Interviewer: The target is a TetR family bacterial regulatory protein from Veillonella: MARSSNKIVSQRPEEIMDACEILYRTKSFNEVNLKDIGEITSISRSSIYNYFKTKEEIFLSLLTREYKVWVVELREINEQPSLLADTYVKKLAKSLSNHELLLRIQCTNLYEIEEHSRLEFLVAFKDVFKEAMICIDAGLAKFFPELTDEKRADFGYAFFPFIYGVYPYVNPSTKQKLAMDTANIHYRTISVEQIIYASIYPLLVGLLKT

The starting minibinder is: SEKKHFFFEQMKALIKSTDPEEQEEITQIMIKHIRENSGNEELRRFFGRVPRKLGKLIPEEIFERLMKAVRER

Predicted structure:
Amino acid sequence: MARSSNKIVSQRPEEIMDACEILYRTKSFNEVNLKDIGEITSISRSSIYNYFKTKEEIFLSLLTREYKVWVVELREINEQPSLLADTYVKKLAKSLSNHELLLRIQCTNLYEIEEHSRLEFLVAFKDVFKEAMICIDAGLAKFFPELTDEKRADFGYAFFPFIYGVYPYVNPSTKQKLAMDTANIHYRTISVEQIIYASIYPLLVGLLKT
Amino acid sequence: SEKKHFFFEQMKALIKSTDPEEQEEITQIMIKHIRENSGNEELRRFFGRVPRKLGKLIPEEIFERLMKAVRER
């Protein structure tokens, strides 16, 4: 029996990914499943297995797609002729403010997502993550040539782990908010832009001081 | 199928939209699509299931209009 055409095959992964993303807006990672994805797409559950063996592979593909878009934005920042530290960090923070899906996937279960994904999906993600690392290093080298290779690496080693952990602070769960309110903990509402700038700008300034 | 894919794409566009005029245009397109396919029970079930699963992401008034169209014979 003939298989789907090349045109149909290339479109089906995107529909599955889009369905997963939409469900994830109202559901936790644990609540999203392949059955629900199949129920809202044109693609049967059994046919989804031709593209993704696990939901983790779908989430890793979503993360990869988010990084691809972010890399384009990082390249656009790097095309500026010059930037002061303040403006560079503001642009970096702004770029991530449009990528809350990226931030949420990373903080939730990235280790388990990677462990439950076939190697080809993991390699695809690592390739685009490498591109992001290269883009940030290139921007630092261009705008702040006084930074040594070691100091640019230090920036990366602080920046990337920081963005892995940022999401719960900018979007605490309803349960977390209730617990903090019940305990009389005053907490600050803070945006992605604000939290990244507040931590990363002093980091960059510190590295620039010798 | 093509009919399911079209409906999913419209539902996705509806969820993404924040413009009431655009939302109304998409809603009318979806209602027309439901009505044009009312004789296919598999499609009718799908067209009801998608808004039921995703209804929190669209205005309640639009959800009710889609479900009314699905129920019409």

Designer: Every structure and binding outcome here comes from computation rather than measurement.

Interviewer: Take K4M/K12H/R49S. Binder K4 rests on target S42, K12 touches target I22 and salt-bridges D18, and R49 hydrogen-bonds to the target's E39 backbone. True or false: predicted binding weakens?

Designer: True, greatly. No reliable pose emerges, perhaps because two positive charges facing acidic target residues are gone. The starting design remains the baseline.

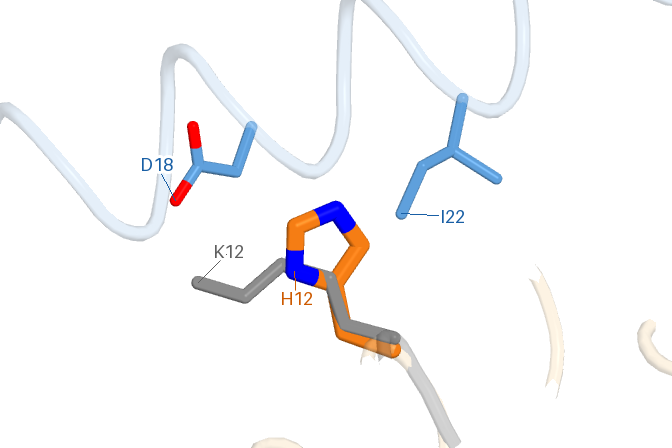
K12H laid onto the baseline's pose, with the old side chain gray, the new one orange, and target D18 and I22 blue. Throughout, dashed lines are the polar contacts of just the one model drawn; only those that persist from model to model count as bonds in the text.

Interviewer: In F46P/K53H, the original F46 lies against target I40 and T41, while K53 salt-bridges target D36 and E39. Is modelled binding tighter, looser or the same?

Designer: Far looser, with no dependable placement. Proline probably disrupts the binder's third helix, and a mostly neutral histidine would replace lysine's salt bridges poorly.

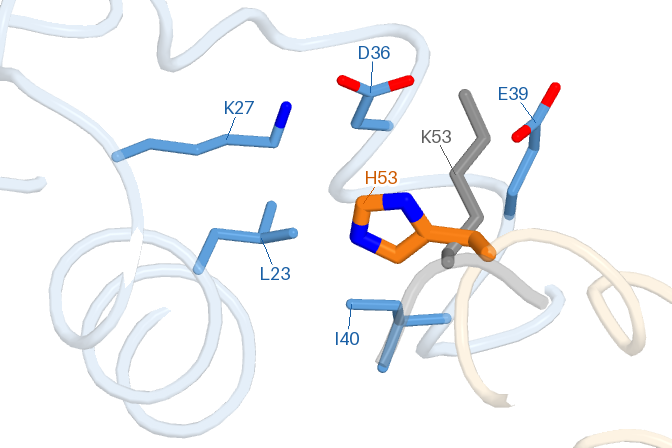
K53H beside target D36, E39 and I40.

Interviewer: Binder F8 nestles among target E15, D18, A19, I22, I40 and T41, R49 meets target E39, and L54 touches target I22 and I40. Could F8Y/R49T/L54F boost affinity?

Designer: No, predicted affinity drops sharply, and the pose is uncertain. The added hydroxyl and ring may crowd a snug patch, though losing arginine could also matter.

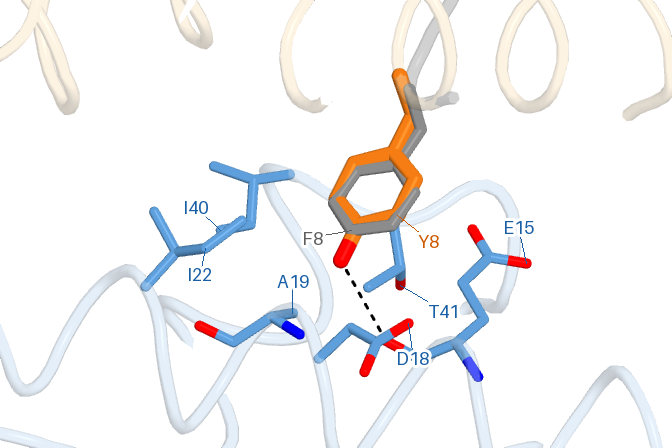
F8Y among target E15, D18, A19, I22, I40 and T41.

Interviewer: Binder I15 grazes target I22 and R25, while F46 and L54 share target I40. Tell me plainly whether I15L/F46I/L54F helps or harms.

Designer: It harms predicted binding badly, leaving no trustworthy pose. All three positions stay hydrophobic, which suggests that shape matters too.

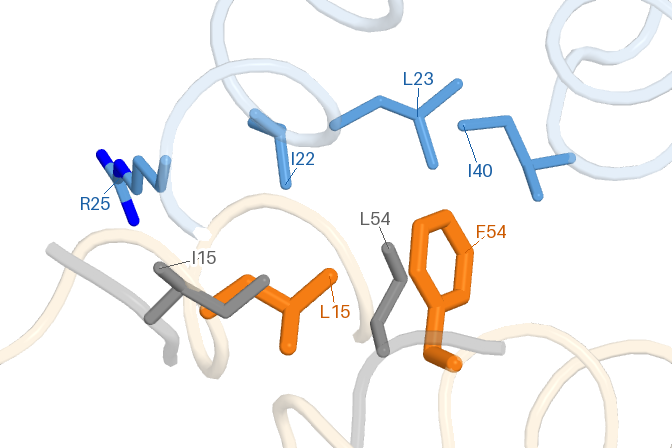
L54F and I15L near target I22, L23, R25 and I40.

Interviewer: F8M/K56R changes the broadly contacting F8, plus K56, which brushes target T26. Is this variant predicted to bind more strongly?

Designer: No, much more weakly. R56 settles against target T26, but M8 keeps only target I40, and binder H5 loses its hydrogen bond to target E15. Flexible methionine probably cannot fill the ring's space.

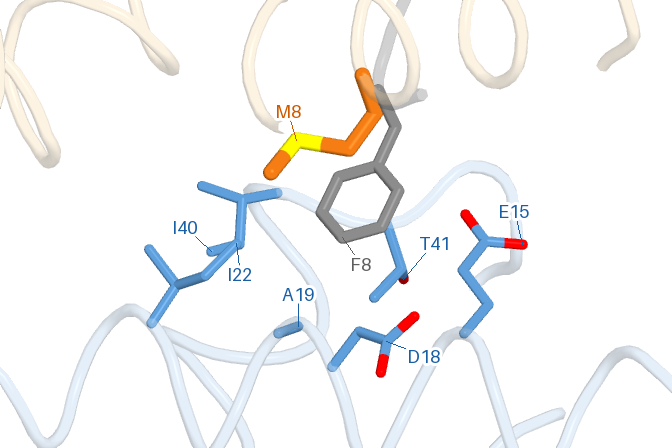
F8M facing target A19, I22, I40 and T41.

Interviewer: F46Y/K53Y replaces the ring on target I40 and T41 and the lysine bridging target D36 and E39. True or false: it is predicted to bind less tightly.

Designer: False; it is predicted to bind more tightly and becomes the baseline. Y46 keeps its packing and hydrogen-bonds to the target's I40 backbone. Y53 hydrogen-bonds to target D36 and lies across D36, E39 and I40, while binder R49 gains a salt bridge to target E39. These gains may outweigh lysine's lost bridges, but neither edit earns separate credit.

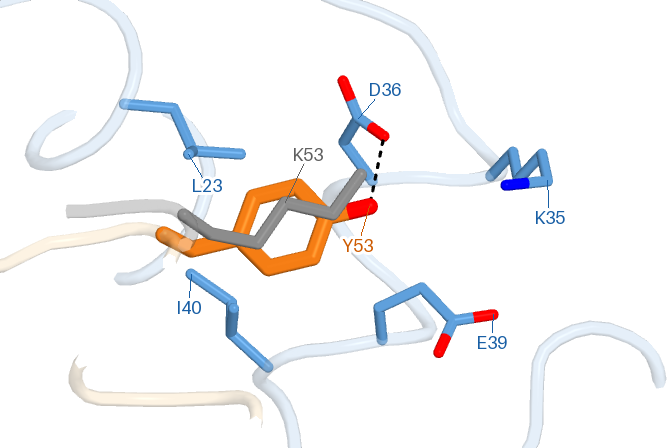
K53Y beside target D36, E39 and I40.

Interviewer: S1I/Y46H/Y53N replaces both tyrosines around target I40, plus S1, whose backbone hydrogen-bonds to that of target S42. Your verdict: tighter, looser or the same?

Designer: Much looser, by prediction. I1 only skims target S42. H46 and N53 both touch target I40 and hydrogen-bond to E39, but binder R49 loses its hydrogen bond and salt bridge there. The smaller side chains may cover this surface less well.

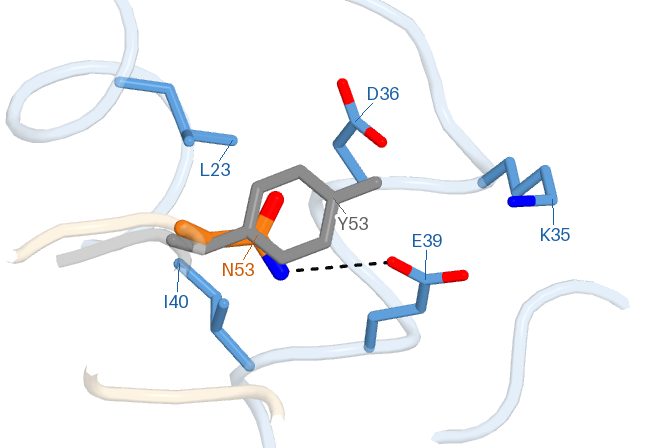
Y53N near target D36, E39 and I40.

Interviewer: Binder F8 and K12 both lean on target D18 and I22. Could F8D/K12H strengthen binding?

Designer: No, computed binding falls steeply, with no convincing pose. Aspartate likely brings repulsion to an acidic patch, just as the ring and lysine's salt bridge disappear.

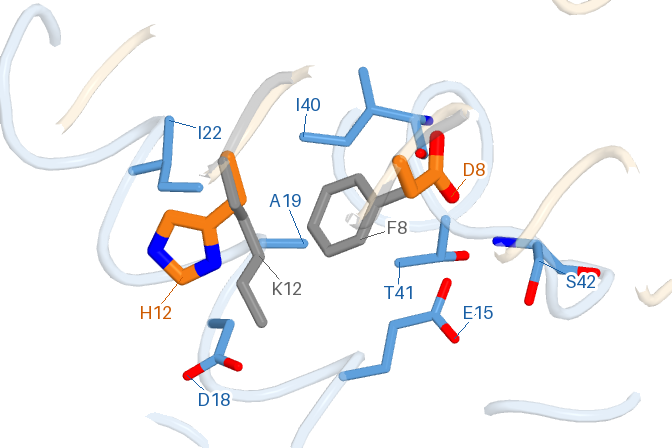
F8D and K12H laid onto the baseline's pose, near target E15, D18, I22 and I40.

Interviewer: Y46F/Y53K/F63Y reverts the tyrosines bonded to target I40 and D36 and changes F63, which has no lasting target contact. Does it help or harm?

Designer: It helps predicted binding and becomes the baseline. F46 keeps its packing, K53 regains its bridges to target D36 and E39, and R49 loses its own. Only F63Y now differs from the start, so it accounts for the gain over that design. Y63, in the fourth helix, also lacks steady target contact, so its contacts don't explain why.

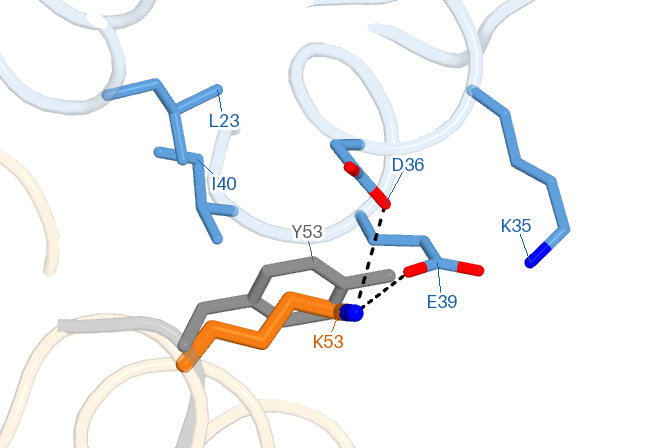
Y53K facing target D36, E39 and I40.

Interviewer: Binder S1 now skims target S42, K53 pairs with target D36 and E39, and L54 touches target I22 and I40. Is S1L/K53R/L54Q predicted to bind more strongly?

Designer: No, far more weakly, and its placement is unreliable. Polar glutamine may suit the hydrophobic patch poorly, and arginine keeps the charge but may fit differently.

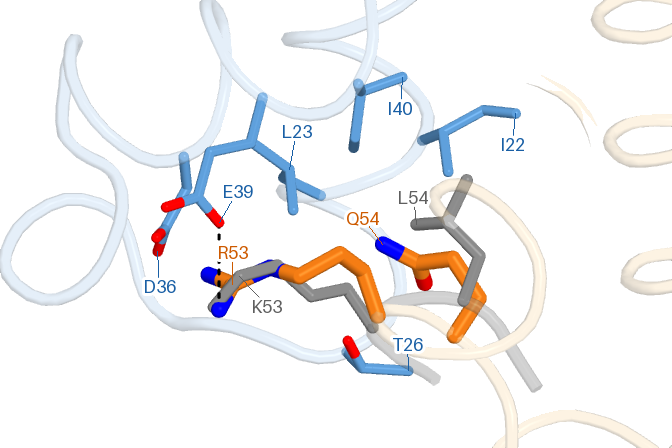
K53R and L54Q near target I22, D36, E39 and I40.

Interviewer: I15D/R49H/L54Y changes two residues resting on target I22 and the arginine on target E39. True or false: expected binding is weaker.

Designer: True, by a wide margin, with no reliable pose. A charge or bulky ring beside target I22 could disturb packing, though the edits' effects cannot be separated.

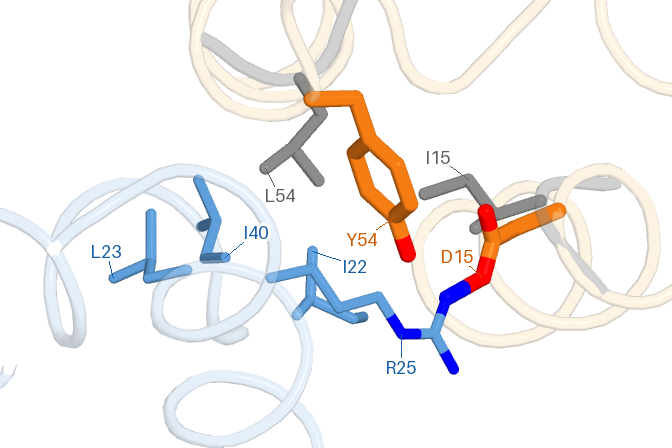
L54Y and I15D near target I22, L23, R25 and I40.

Interviewer: Binder K12 bridges to target D18, R49 holds target E39, and K56 now has no steady partner. What is the verdict on K12Y/R49H/K56Q?

Designer: Far looser in the model. Y12 hydrogen-bonds to target E21, H49 touches target E39, and Q56 reaches target T26. That apparently cannot repay losing K12's salt bridge, R49's backbone bond and F8's contact with target I22.

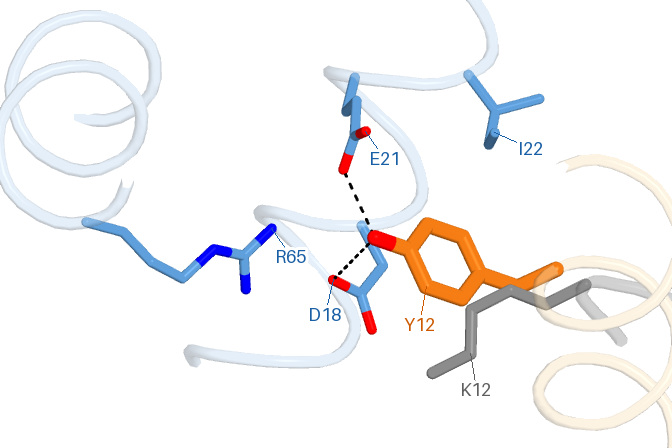
K12Y beside target D18, E21 and I22.

Interviewer: F46L/L54Q/K56S changes two residues on target I40 and the unpartnered K56. Could it raise affinity?

Designer: No, expected affinity is much lower, and the pose is unresolved. Removing a ring and making position 54 polar probably erodes the hydrophobic cover over target I40.

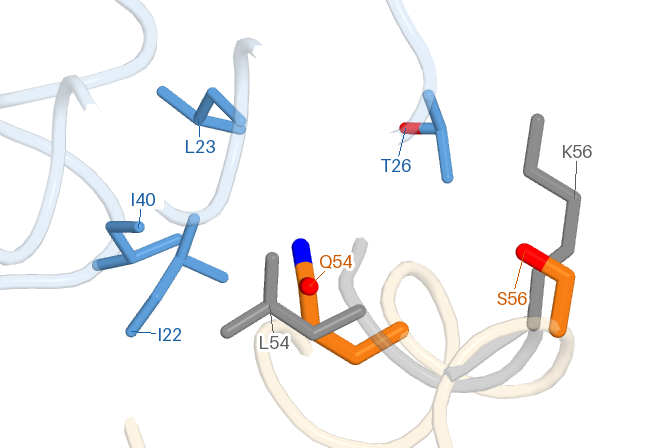
L54Q and K56S laid onto the baseline's pose, near target I22, L23, T26 and I40.

Interviewer: K12H/F46S/K56S replaces the lysine on target D18, the ring on target I40 and T41, and the free K56. Help or harm?

Designer: Severe harm is predicted, without a credible pose. Losing a salt bridge and aromatic packing together may loosen both contacting helices.

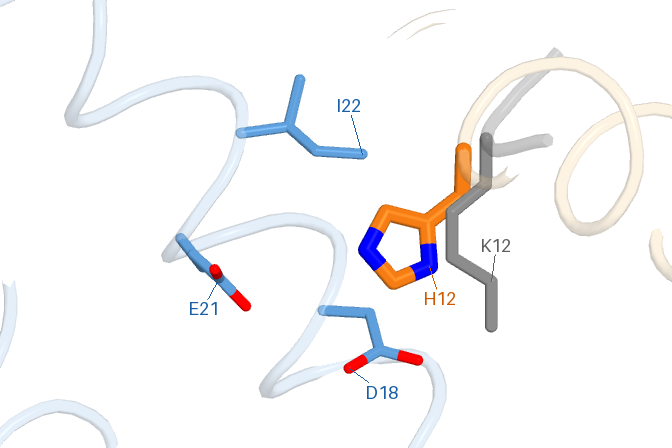
K12H near target D18, E21 and I22.

Interviewer: Binder E2 has no steady partner, F46 covers target I40 and T41, and L54 meets target I22 and I40. Is E2M/F46Y/L54N predicted to bind more strongly?

Designer: No, much more weakly. M2 stays unengaged, Y46 again bonds to the target's I40 backbone, and N54 only grazes target I22, L23 and I40. Since Y46 appeared in an improved variant, losing leucine is the likelier cause.

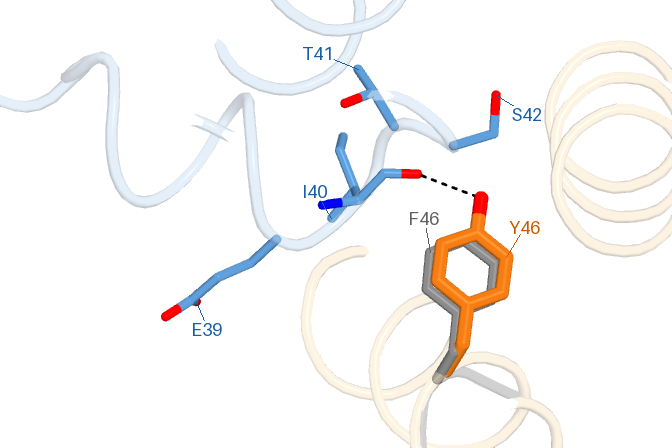
F46Y beside target E39, I40, T41 and S42.

Interviewer: Binder F46 and V50 both press on target I40, and K56 is free. True or false: F46R/V50A/K56E has weaker modelled binding.

Designer: True, far weaker. R46 hydrogen-bonds to the target backbone at G38 and T41, A50 still touches target I40, and E56 meets target T26, but R49 loses its backbone bond. The new polar contacts probably cannot replace hydrophobic bulk.

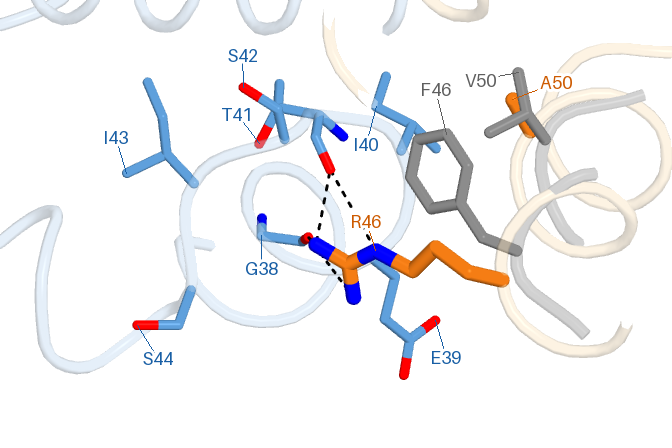
F46R and V50A near target G38, I40 and T41.

Interviewer: R49W/K56E changes the arginine on the target's E39 backbone and that same free lysine. Tighter, looser or the same?

Designer: Predicted to be much looser. W49 hydrogen-bonds to target E39 and E56 touches target T26, but binder K53 loses its bridge to E39. Both edits reduce positive charge, which may be costly against this acidic surface.

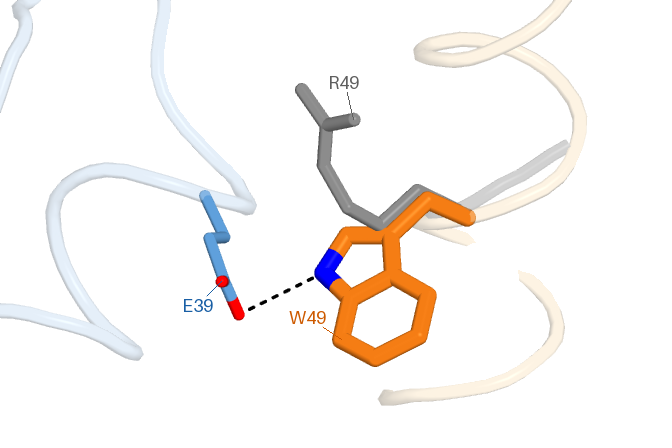
R49W beside target E39.

Interviewer: Binder F8 fills the patch around target A19 and I22, while L57 rests on target R25 and T26. Could F8W/L57Y boost binding?

Designer: No, predicted binding drops greatly. Y57 adds a hydrogen bond to target T26 and touches I22, but W8 misses target T41 and binder L54 loses target I22. The larger side chains may displace neighbouring packing.

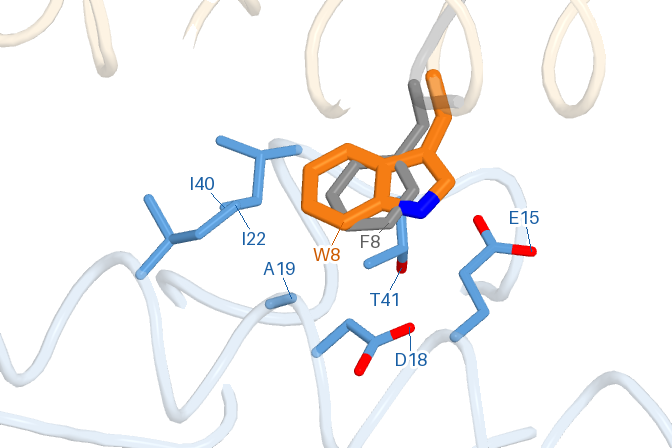
F8W among target E15, D18, A19, I22, I40 and T41.

Interviewer: Which design is best overall?

Designer: The starting design with only F63Y, which has a confidently modelled interface and is predicted to bind far better than the start: SEKKHFFFEQMKALIKSTDPEEQEEITQIMIKHIRENSGNEELRRFFGRVPRKLGKLIPEEIYERLMKAVRER

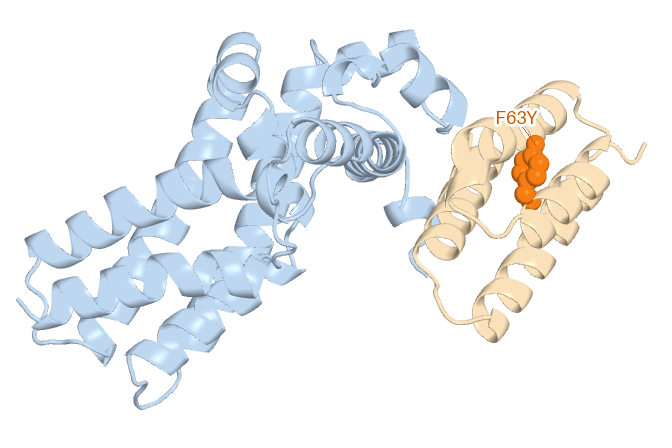
The final complex, with the target pale blue, the binder pale orange and binder Y63 as orange spheres.

Interviewer: What does this target want from a binder?

Designer: The predictions favor closely fitted hydrophobic side chains over target I22 and I40: phenylalanine at binder position 8, phenylalanine or tyrosine at 46, and leucine at 54, supported by I15, V50 and L57. Around them, they favor positive partners for the target's acids: K12 for D18, R49 for E39, and K53 for D36 and E39. Tyrosine also serves at 53 alongside Y46, and it is favored at 63, outside the steady contacts.

They argue against resizing binder F8 or L54, making the hydrophobic centre polar, putting proline in a contacting helix, or trading packing and positive charge for extra hydrogen bonds. Because those edits came in combinations, each warning is an inference.